# Fitting a nanobody to serine acetyltransferase

How does one binder satisfy a surface that is part oily and part polar? This site on a serine acetyltransferase from the Terrabacteria group sets hydrophobic strands beside loops bearing histidine, asparagine and lysine. Covering the former sheds water favorably, while burying the latter usually calls for new hydrogen bonds.

The target sequence: MSVNSKIGKGLYIGHPFAITINPESIIGENCNIHKGVTIGQENRGKKKGTPSIGNEVWIGINSTIVGNVRIGNDVLISANSFVNFDVPDHSIVIGNPGKIIPKENATKDYINNKYNDTCK

The starting nanobody: QVQLVETGGGLVQAGGSLRLSCAASGNFSSIRIWGWFRQAPGKQRELVAAIIDESDTYYADSVKGRFTISRDNTKGSVYLQMNSLKPEDTAVYYCAADALDERGEDDNYWGRGTQVTVSS

The two are predicted to dock like this:
């Protein structure tokens, strides 16, 4: 894994196995990145470049985010997703091909309360 | 691990109804996202409906108003009530779930599918 990326506070990397992050990538605060994730460069076309990822983004196992795309804040990217498109704030991405579903508080309970999800 | 088994498919006349069920076995208490997908012959698999957390639902435009997804967390089950069925709804329907493992990483789990055939 490249650690040259500009990375905000609170990054959580679960199992670091097979994680690849292009050094030009930008990753915001409180993101969770899981095993098998690729955050990669696109070398051609109008999406040439690397991703910019906002705050409170949960990236499920084996997911790929590539190209000059913006992933907004409060975004849940489900396992095994391929994302080469912009994702708005407050979204869930599921399926292959990926489908963007608007959802307020998309990452609630994924990032903040994983091992103790009782609220007391 | 989680195993998923769909039931309730079959042959129905246009305008009729079917109720699909999907039961999880294993460690289903960590399932946060349930989905129903379908794949018609020669087409890509598509998301039909999803339920996120307790009650946040999504429906594809082609089924909105006709299909209803629901879940029973105590039984580890998800259901798809399909009303006003059309021949275009003919497909193999797959139950899918995202569940966290013991290390806080998700994975996708899929059932084997159940055939729904809607005759004109």
């Amino acid at each position: 894994m490249s650690v040259n990326s500009k990375i905000g506070k609170g990054l959580y990397i679960g199992h670091p196995f097979a994680i690849t992050i292009n050094p030009e990538s930008i990753i915001g605060e409180n993101c969770n990145i899981h095993k098998g994730v690729t955050i990669g460069q696109e070398n051609r076309g109008k999406k040439k470049g690397t991703p910019s990822i906002g705050n409170e983004v949960w990236i499920g196992i084996n997911s790929t985010i590539v190209g000059n795309v913006r992933i907004g804040n409060d975004v849940l990217i489900s396992a095994n997703s391929f994302v080469n498109f912009d994702v708005p704030d407050h979204s869930i991405v599921i399926g292959n091909p990926g489908k963007i579903i608007p959802k307020e508080n998309a990452t609630k309970d994924y990032i903040n309360n994983k091992y103790n999800d009782t609220c007391k | 691990q989680v195993q998923l088994v769909e039931t309730g498919g079959g042959l129905v006349q246009a305008g009729g109804s079917l109720r699909l069920s999907c039961a999880a076995s294993g460690n289903f208490s960590s399932i946060r996202i349930w989905g129903w997908f379908r794949q018609a012959p020669g087409k890509q698999r598509e998301l039909v409906a999803a339920i996120i957390d307790e009650s946040d639902t999504y429906y594809a435009d082609s089924v909105k108003g006709r299909f209803t997804i629901s879940r029973d967390n105590t039984k580890g089950s998800v259901y798809l009530q399909m009303n006003s069925l059309k021949p275009e709804d003919t497909a193999v329907y797959y139950c899918a779930a995202d569940a966290l493992d013991e290390r806080g990483e998700d994975d996708n789990y899929w059932g084997r599918g159940t055939q729904v055939t809607v005759s004109s």

Every structure and binding change here is a computer's prediction, not a laboratory observation. Residues are numbered sequentially along each chain, not by an antibody scheme. Each trial mutates the template, the best binder up to that point.

## 1. E105T

Binder E105, in CDR3, lies against target H15, H34 and I61. Does E105T rate as positive, negative or null for affinity?

Result: Null, by prediction. Threonine keeps no steady hold on the target, and binder D107 loses I61. The glutamate's contacts seem to be worth little.

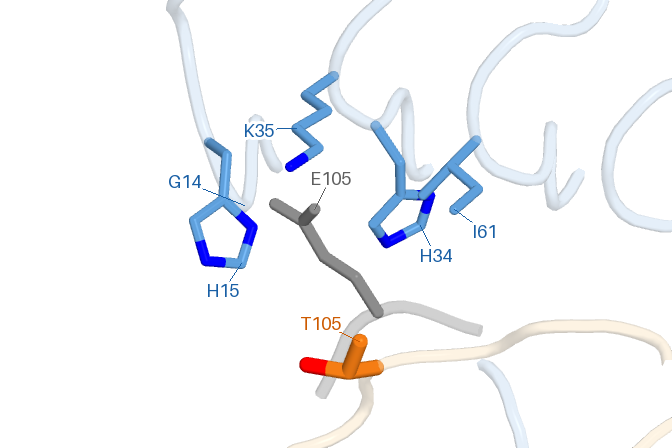
E105T near target H15, H34 and I61, with the old side chain gray, the new one orange and target residues blue. Here and below, any dashes link polar atoms that lie close in one sampled model; some don't hold up in repeat predictions, and the text doesn't count them.

## 2. Y58F

Binder Y58, in CDR2, rests on target I101. Is the Y58F variant a stronger binder than the template?

Result: No, it is predicted to be equivalent. Phenylalanine keeps I101 and adds target P102. The ring probably does the work, with little help from the hydroxyl.

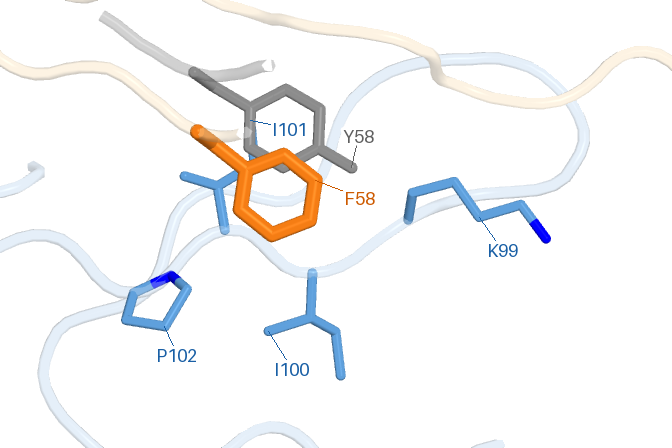
Y58F beside target I101 and P102.

## 3. D106S

Binder D106, in CDR3, touches target A79 and hydrogen-bonds to the backbone there and at I61. What happens to affinity with D106S?

Result: Predicted affinity holds steady. Serine gives up those bonds and meets target W58 instead. Burying a carboxylate may cost about as much as its bonds repay.

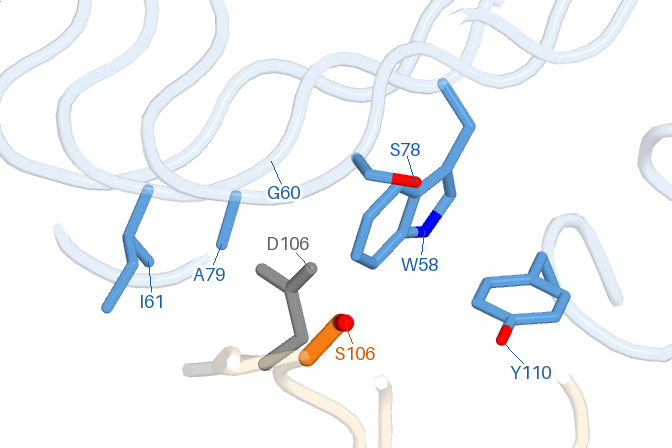
D106S among target W58, I61 and A79.

## 4. R32W/E105Q/D107E

Binder R32, in CDR1, leans on target Y110, and E105 meets H15, H34 and I61. Binder D107 touches I61 and hydrogen-bonds to target N80. Is R32W/E105Q/D107E an upgrade?

Result: No, a large predicted downgrade. The binder can no longer be placed reliably. A bulky tryptophan or a lengthened acid might disturb the fit, but their effects cannot be separated.

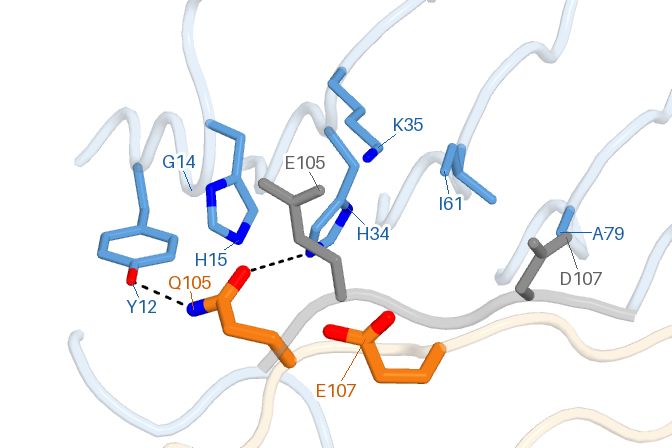
E105Q and D107E near target H15, H34 and I61.

## 5. R32H/D53N/Y58D

Binder R32 contacts target Y110, while in CDR2, D53 forms a salt bridge with target K103 and Y58 covers I101. What would you expect from R32H/D53N/Y58D?

Result: Expect much weaker binding. No dependable arrangement of the complex emerges. Removing a salt bridge and putting a charge beside an isoleucine are both plausible costs, though neither is tested alone.

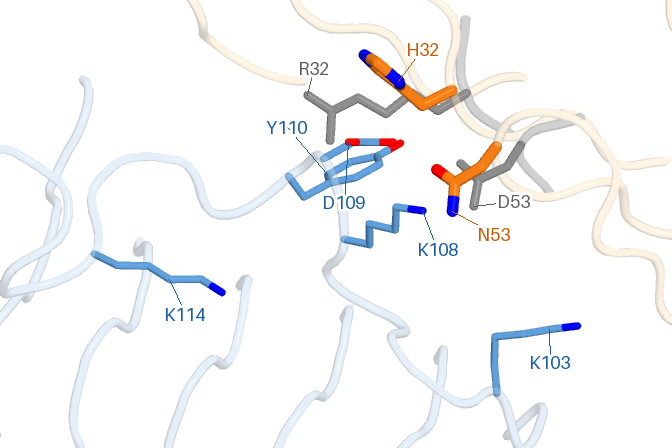
R32H and D53N near target K103 and Y110.

## 6. R32V/R103T/E105Y

Binder R32 sits against target Y110, binder R103 in CDR3 only grazes H15, and E105 touches H15, H34 and I61. Is R32V/R103T/E105Y expected to enhance or reduce affinity?

Result: It is expected to reduce it. Valine keeps Y110, threonine makes no lasting contact, and tyrosine hydrogen-bonds to H15 while lying against it and target K35. Binder D107 loses I61, as it does harmlessly in trial 1, so the contacts offer no clear culprit.

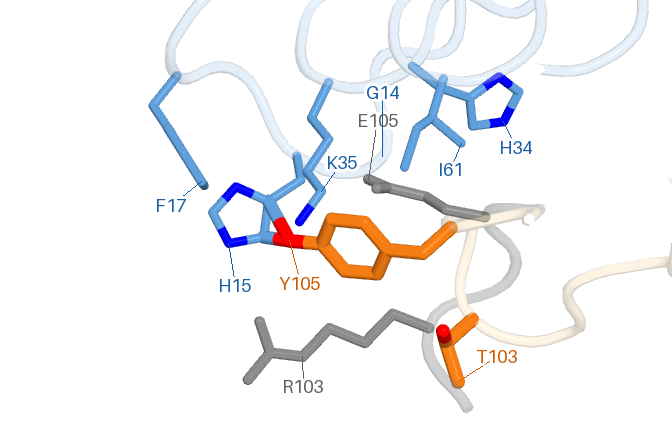
E105Y and R103T near target H15, H34 and K35.

## 7. E105L

The template still has E105 against target H15, H34 and I61. Is E105L positive, negative or null for affinity?

Result: Most likely null, according to the prediction. Leucine touches the same residues without a charge. Taken with E105T, this suggests that the position does not need an acid.

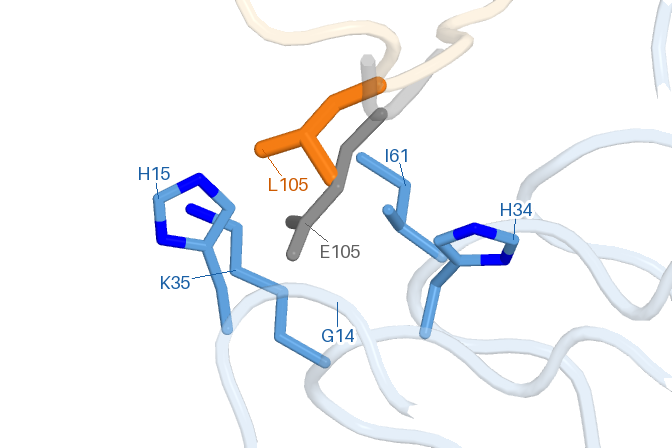
E105L beside target H15, H34 and I61.

## 8. A50G/D98S/N108R

Binder A50, in CDR2, brushes target I94. In CDR3, D98 hydrogen-bonds to target S78, and N108 touches A79 and bonds to N80. Does A50G/D98S/N108R bind more strongly than the template?

Result: No, it is predicted to be far weaker, and its position on the target is uncertain. Glycine may loosen CDR2, or arginine may be hard to accommodate, but no single mutation can be blamed.

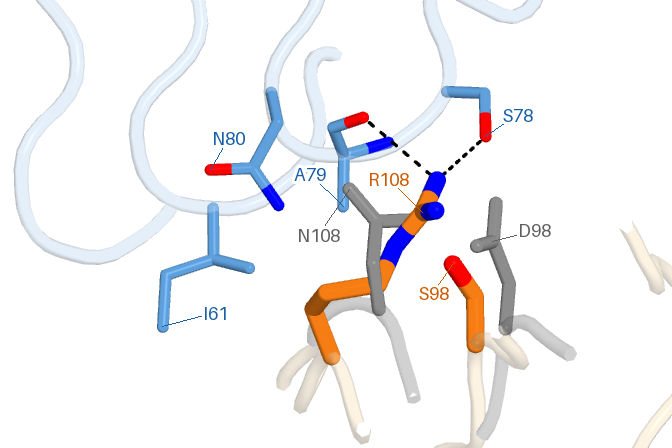
N108R and D98S near target S78, A79 and N80.

## 9. N108S

Binder N108 lies against target A79 and hydrogen-bonds to N80. What happens to affinity with N108S alone?

Result: Computed affinity stays about level. Serine bonds to the A79 backbone instead. Elsewhere, binder I52 gains target I101 and framework F37 loses target G95. One small polar residue apparently serves as well as another.

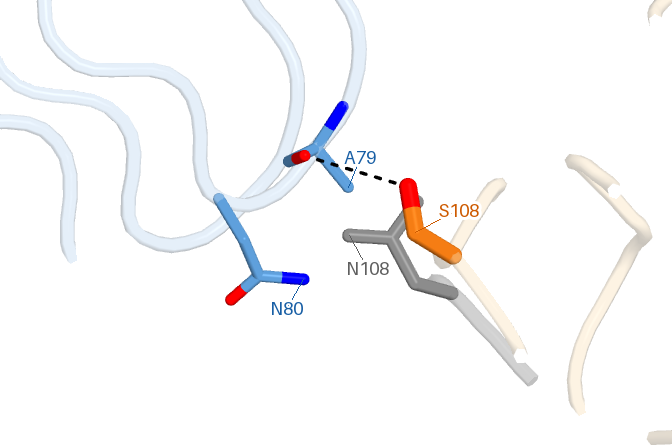
N108S beside target A79 and N80.

## 10. I52F/D98S/E105R

Binder I52, in CDR2, nestles against target I92 and K103. Binder D98 bonds to S78, and E105 meets H15, H34 and I61. Is I52F/D98S/E105R an upgrade?

Result: No, a steep downgrade is predicted, with no trustworthy binding geometry. Phenylalanine could crowd its neighbors, and arginine could repel target K35. D98S also appears in trial 8, but never by itself, so its role remains unproven.

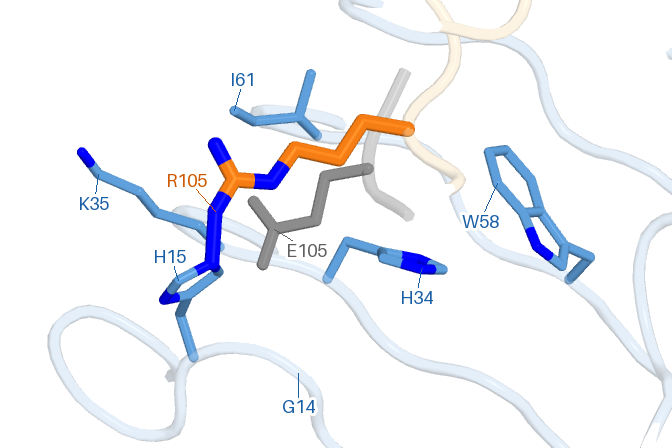
E105R near target H15, H34 and K35.

## 11. D98Y

Binder D98 offers its carboxylate to the hydroxyl of target S78. What would you expect from D98Y?

Result: Expect roughly unchanged binding. Tyrosine lies against S78 and I94 and hydrogen-bonds to the backbone of target G95, while binder D107 loses I61 and N108 loses A79. A ring fits here, but its gains may be offset by those losses.

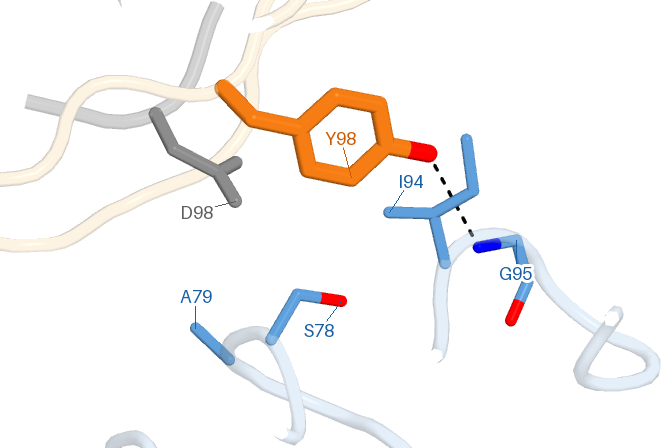
D98Y among target S78, I94 and G95.

## 12. N108L

Binder N108 still touches target A79 and bonds to N80. Should N108L enhance or reduce affinity?

Result: It is expected to enhance it, and this variant becomes the template. Leucine trades those contacts for target I94. New hydrogen bonds join binder R32 to the backbone of target N105, binder D98 to target Y110, and binder D106 to target W58, while binder E105 loses I61.

Leucine resembles asparagine in size but is nonpolar. It probably helps by covering a hydrophobic strand residue, which serine does not do, and may also reseat the loops.

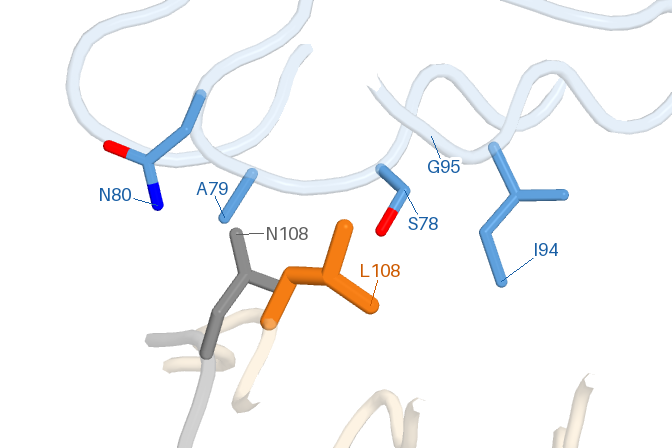
N108L among target A79, N80 and I94.

## 13. Y58F

In the template carrying N108L, binder Y58 still rests on target I101. Does Y58F now rate as positive, negative or null for affinity?

Result: The prediction is null, so tyrosine stays. Phenylalanine preserves the I101 contact, and the hydroxyl again looks dispensable.

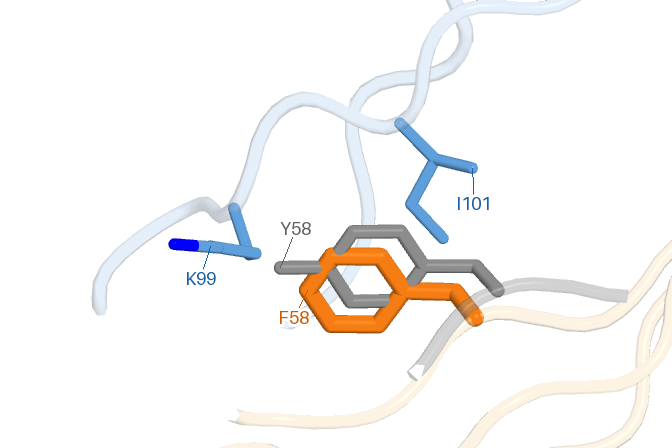
Y58F beside target K99 and I101.

## 14. R32K

Binder R32 now touches target Y110 and hydrogen-bonds to the target backbone at N105, A106 and K108. It also sits close to the like charge of target K103. Is the R32K variant a stronger binder than the template?

Result: Yes, it is predicted to be stronger, and R32K is carried forward. Lysine keeps Y110 and the bonds to A106 and K108, adds target L76, and no longer crowds K103. Binder D98 gains a bond from its own backbone to Y110, and D106 bonds to the A79 backbone. The slimmer side chain probably eases repulsion while still donating hydrogen bonds.

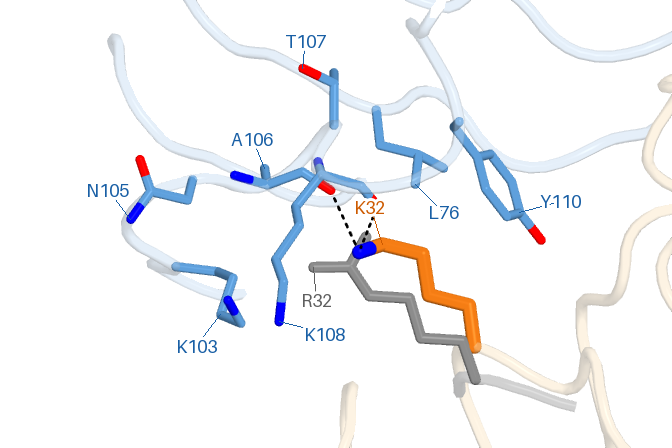
R32K among target L76, K103, A106, K108 and Y110.

## 15. E54D/D98F/D106Y

Binder E54, in CDR2, has no consistent target partner. Binder D98 hydrogen-bonds to target S78, Y110 and the A79 backbone. Binder D106 lies against target W58 and Y110 and bonds to W58 and the A79 backbone. What happens to affinity with E54D/D98F/D106Y?

Result: Predicted affinity rises, and all three mutations enter the template. D54 stays unengaged, F98 settles against target W58, S78 and Y110, and Y106 also covers W58 and Y110. Binder Y58 gains target P102, while K32 loses L76 and its bonds to A106 and K108.

Clustering aromatic rings may repay more than burying acids does. No mutation earns the credit alone, however, and a ring at 98 by itself was neutral in the starting template.

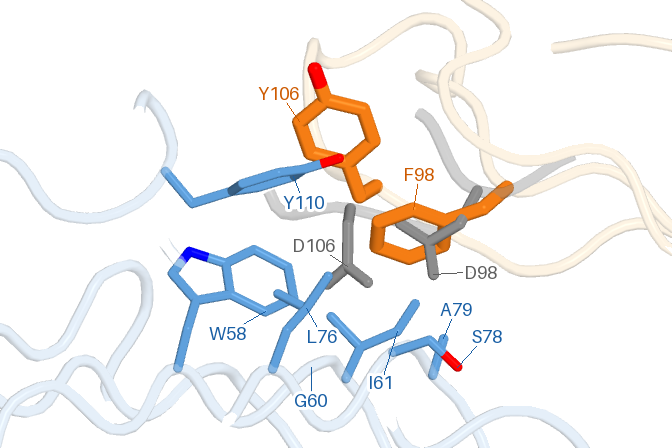
D106Y and D98F among target W58, S78 and Y110.

## 16. I52Y

Binder I52 now fits against target I92, I101 and K103. Is I52Y an upgrade?

Result: No, a predicted downgrade, so isoleucine stays. Tyrosine touches the same residues, and binder D54 even gains a salt bridge to K103. The contacts do not explain the loss. A ring may simply fit less well, which would be consistent with the set containing I52F.

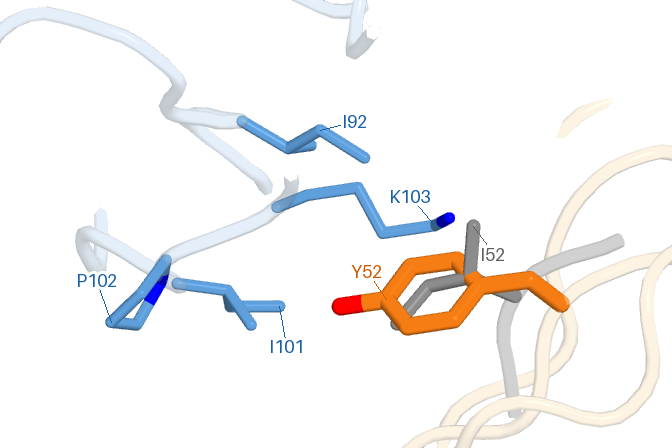
I52Y against target I92, I101 and K103.

## What this target wants

The best design comes from trial 15 and carries R32K/E54D/D98F/D106Y/N108L. It is predicted to bind far better than the start, with a confidently modelled interface.

Its sequence: QVQLVETGGGLVQAGGSLRLSCAASGNFSSIKIWGWFRQAPGKQRELVAAIIDDSDTYYADSVKGRFTISRDNTKGSVYLQMNSLKPEDTAVYYCAAFALDERGEYDLYWGRGTQVTVSS

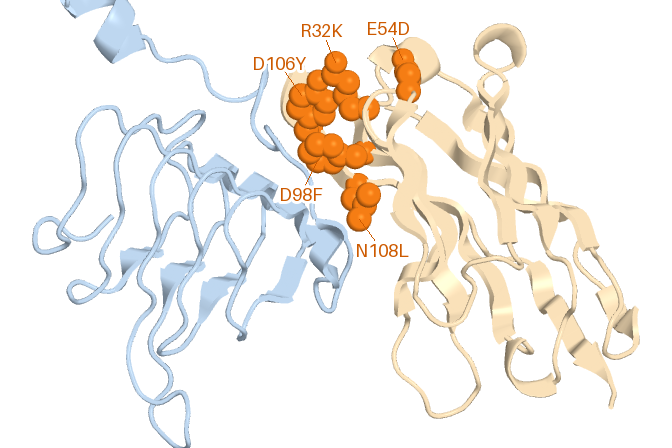
The final complex, with the target pale blue, the binder pale orange and side chains that differ from the start as orange spheres.

The predictions favor nonpolar cover for the target's strands. Binder L108, I33 and F37 converge on target I94, while binder I52, L47 and Y58 share target I101. Position 108 does best with leucine, 52 prefers isoleucine to tyrosine, and 58 accepts either tyrosine or phenylalanine. Over target W58 and Y110, the favored design places aromatic rings at binder 98 and 106, a benefit seen only in combination.

Polar contacts complete the interface: binder D56 pairs with target K103, and D107 hydrogen-bonds to N80, though neither is tested alone. Lysine is favored over arginine at binder 32, although its backbone bonds do not persist in the final design. Binder 105 tolerates glutamate, threonine or leucine.

The predictions argue against a ring at 52 and, more tentatively, against crowding target K103 with positive charge. They also urge caution in changing several contacting residues at once, since every large predicted loss comes from such a set.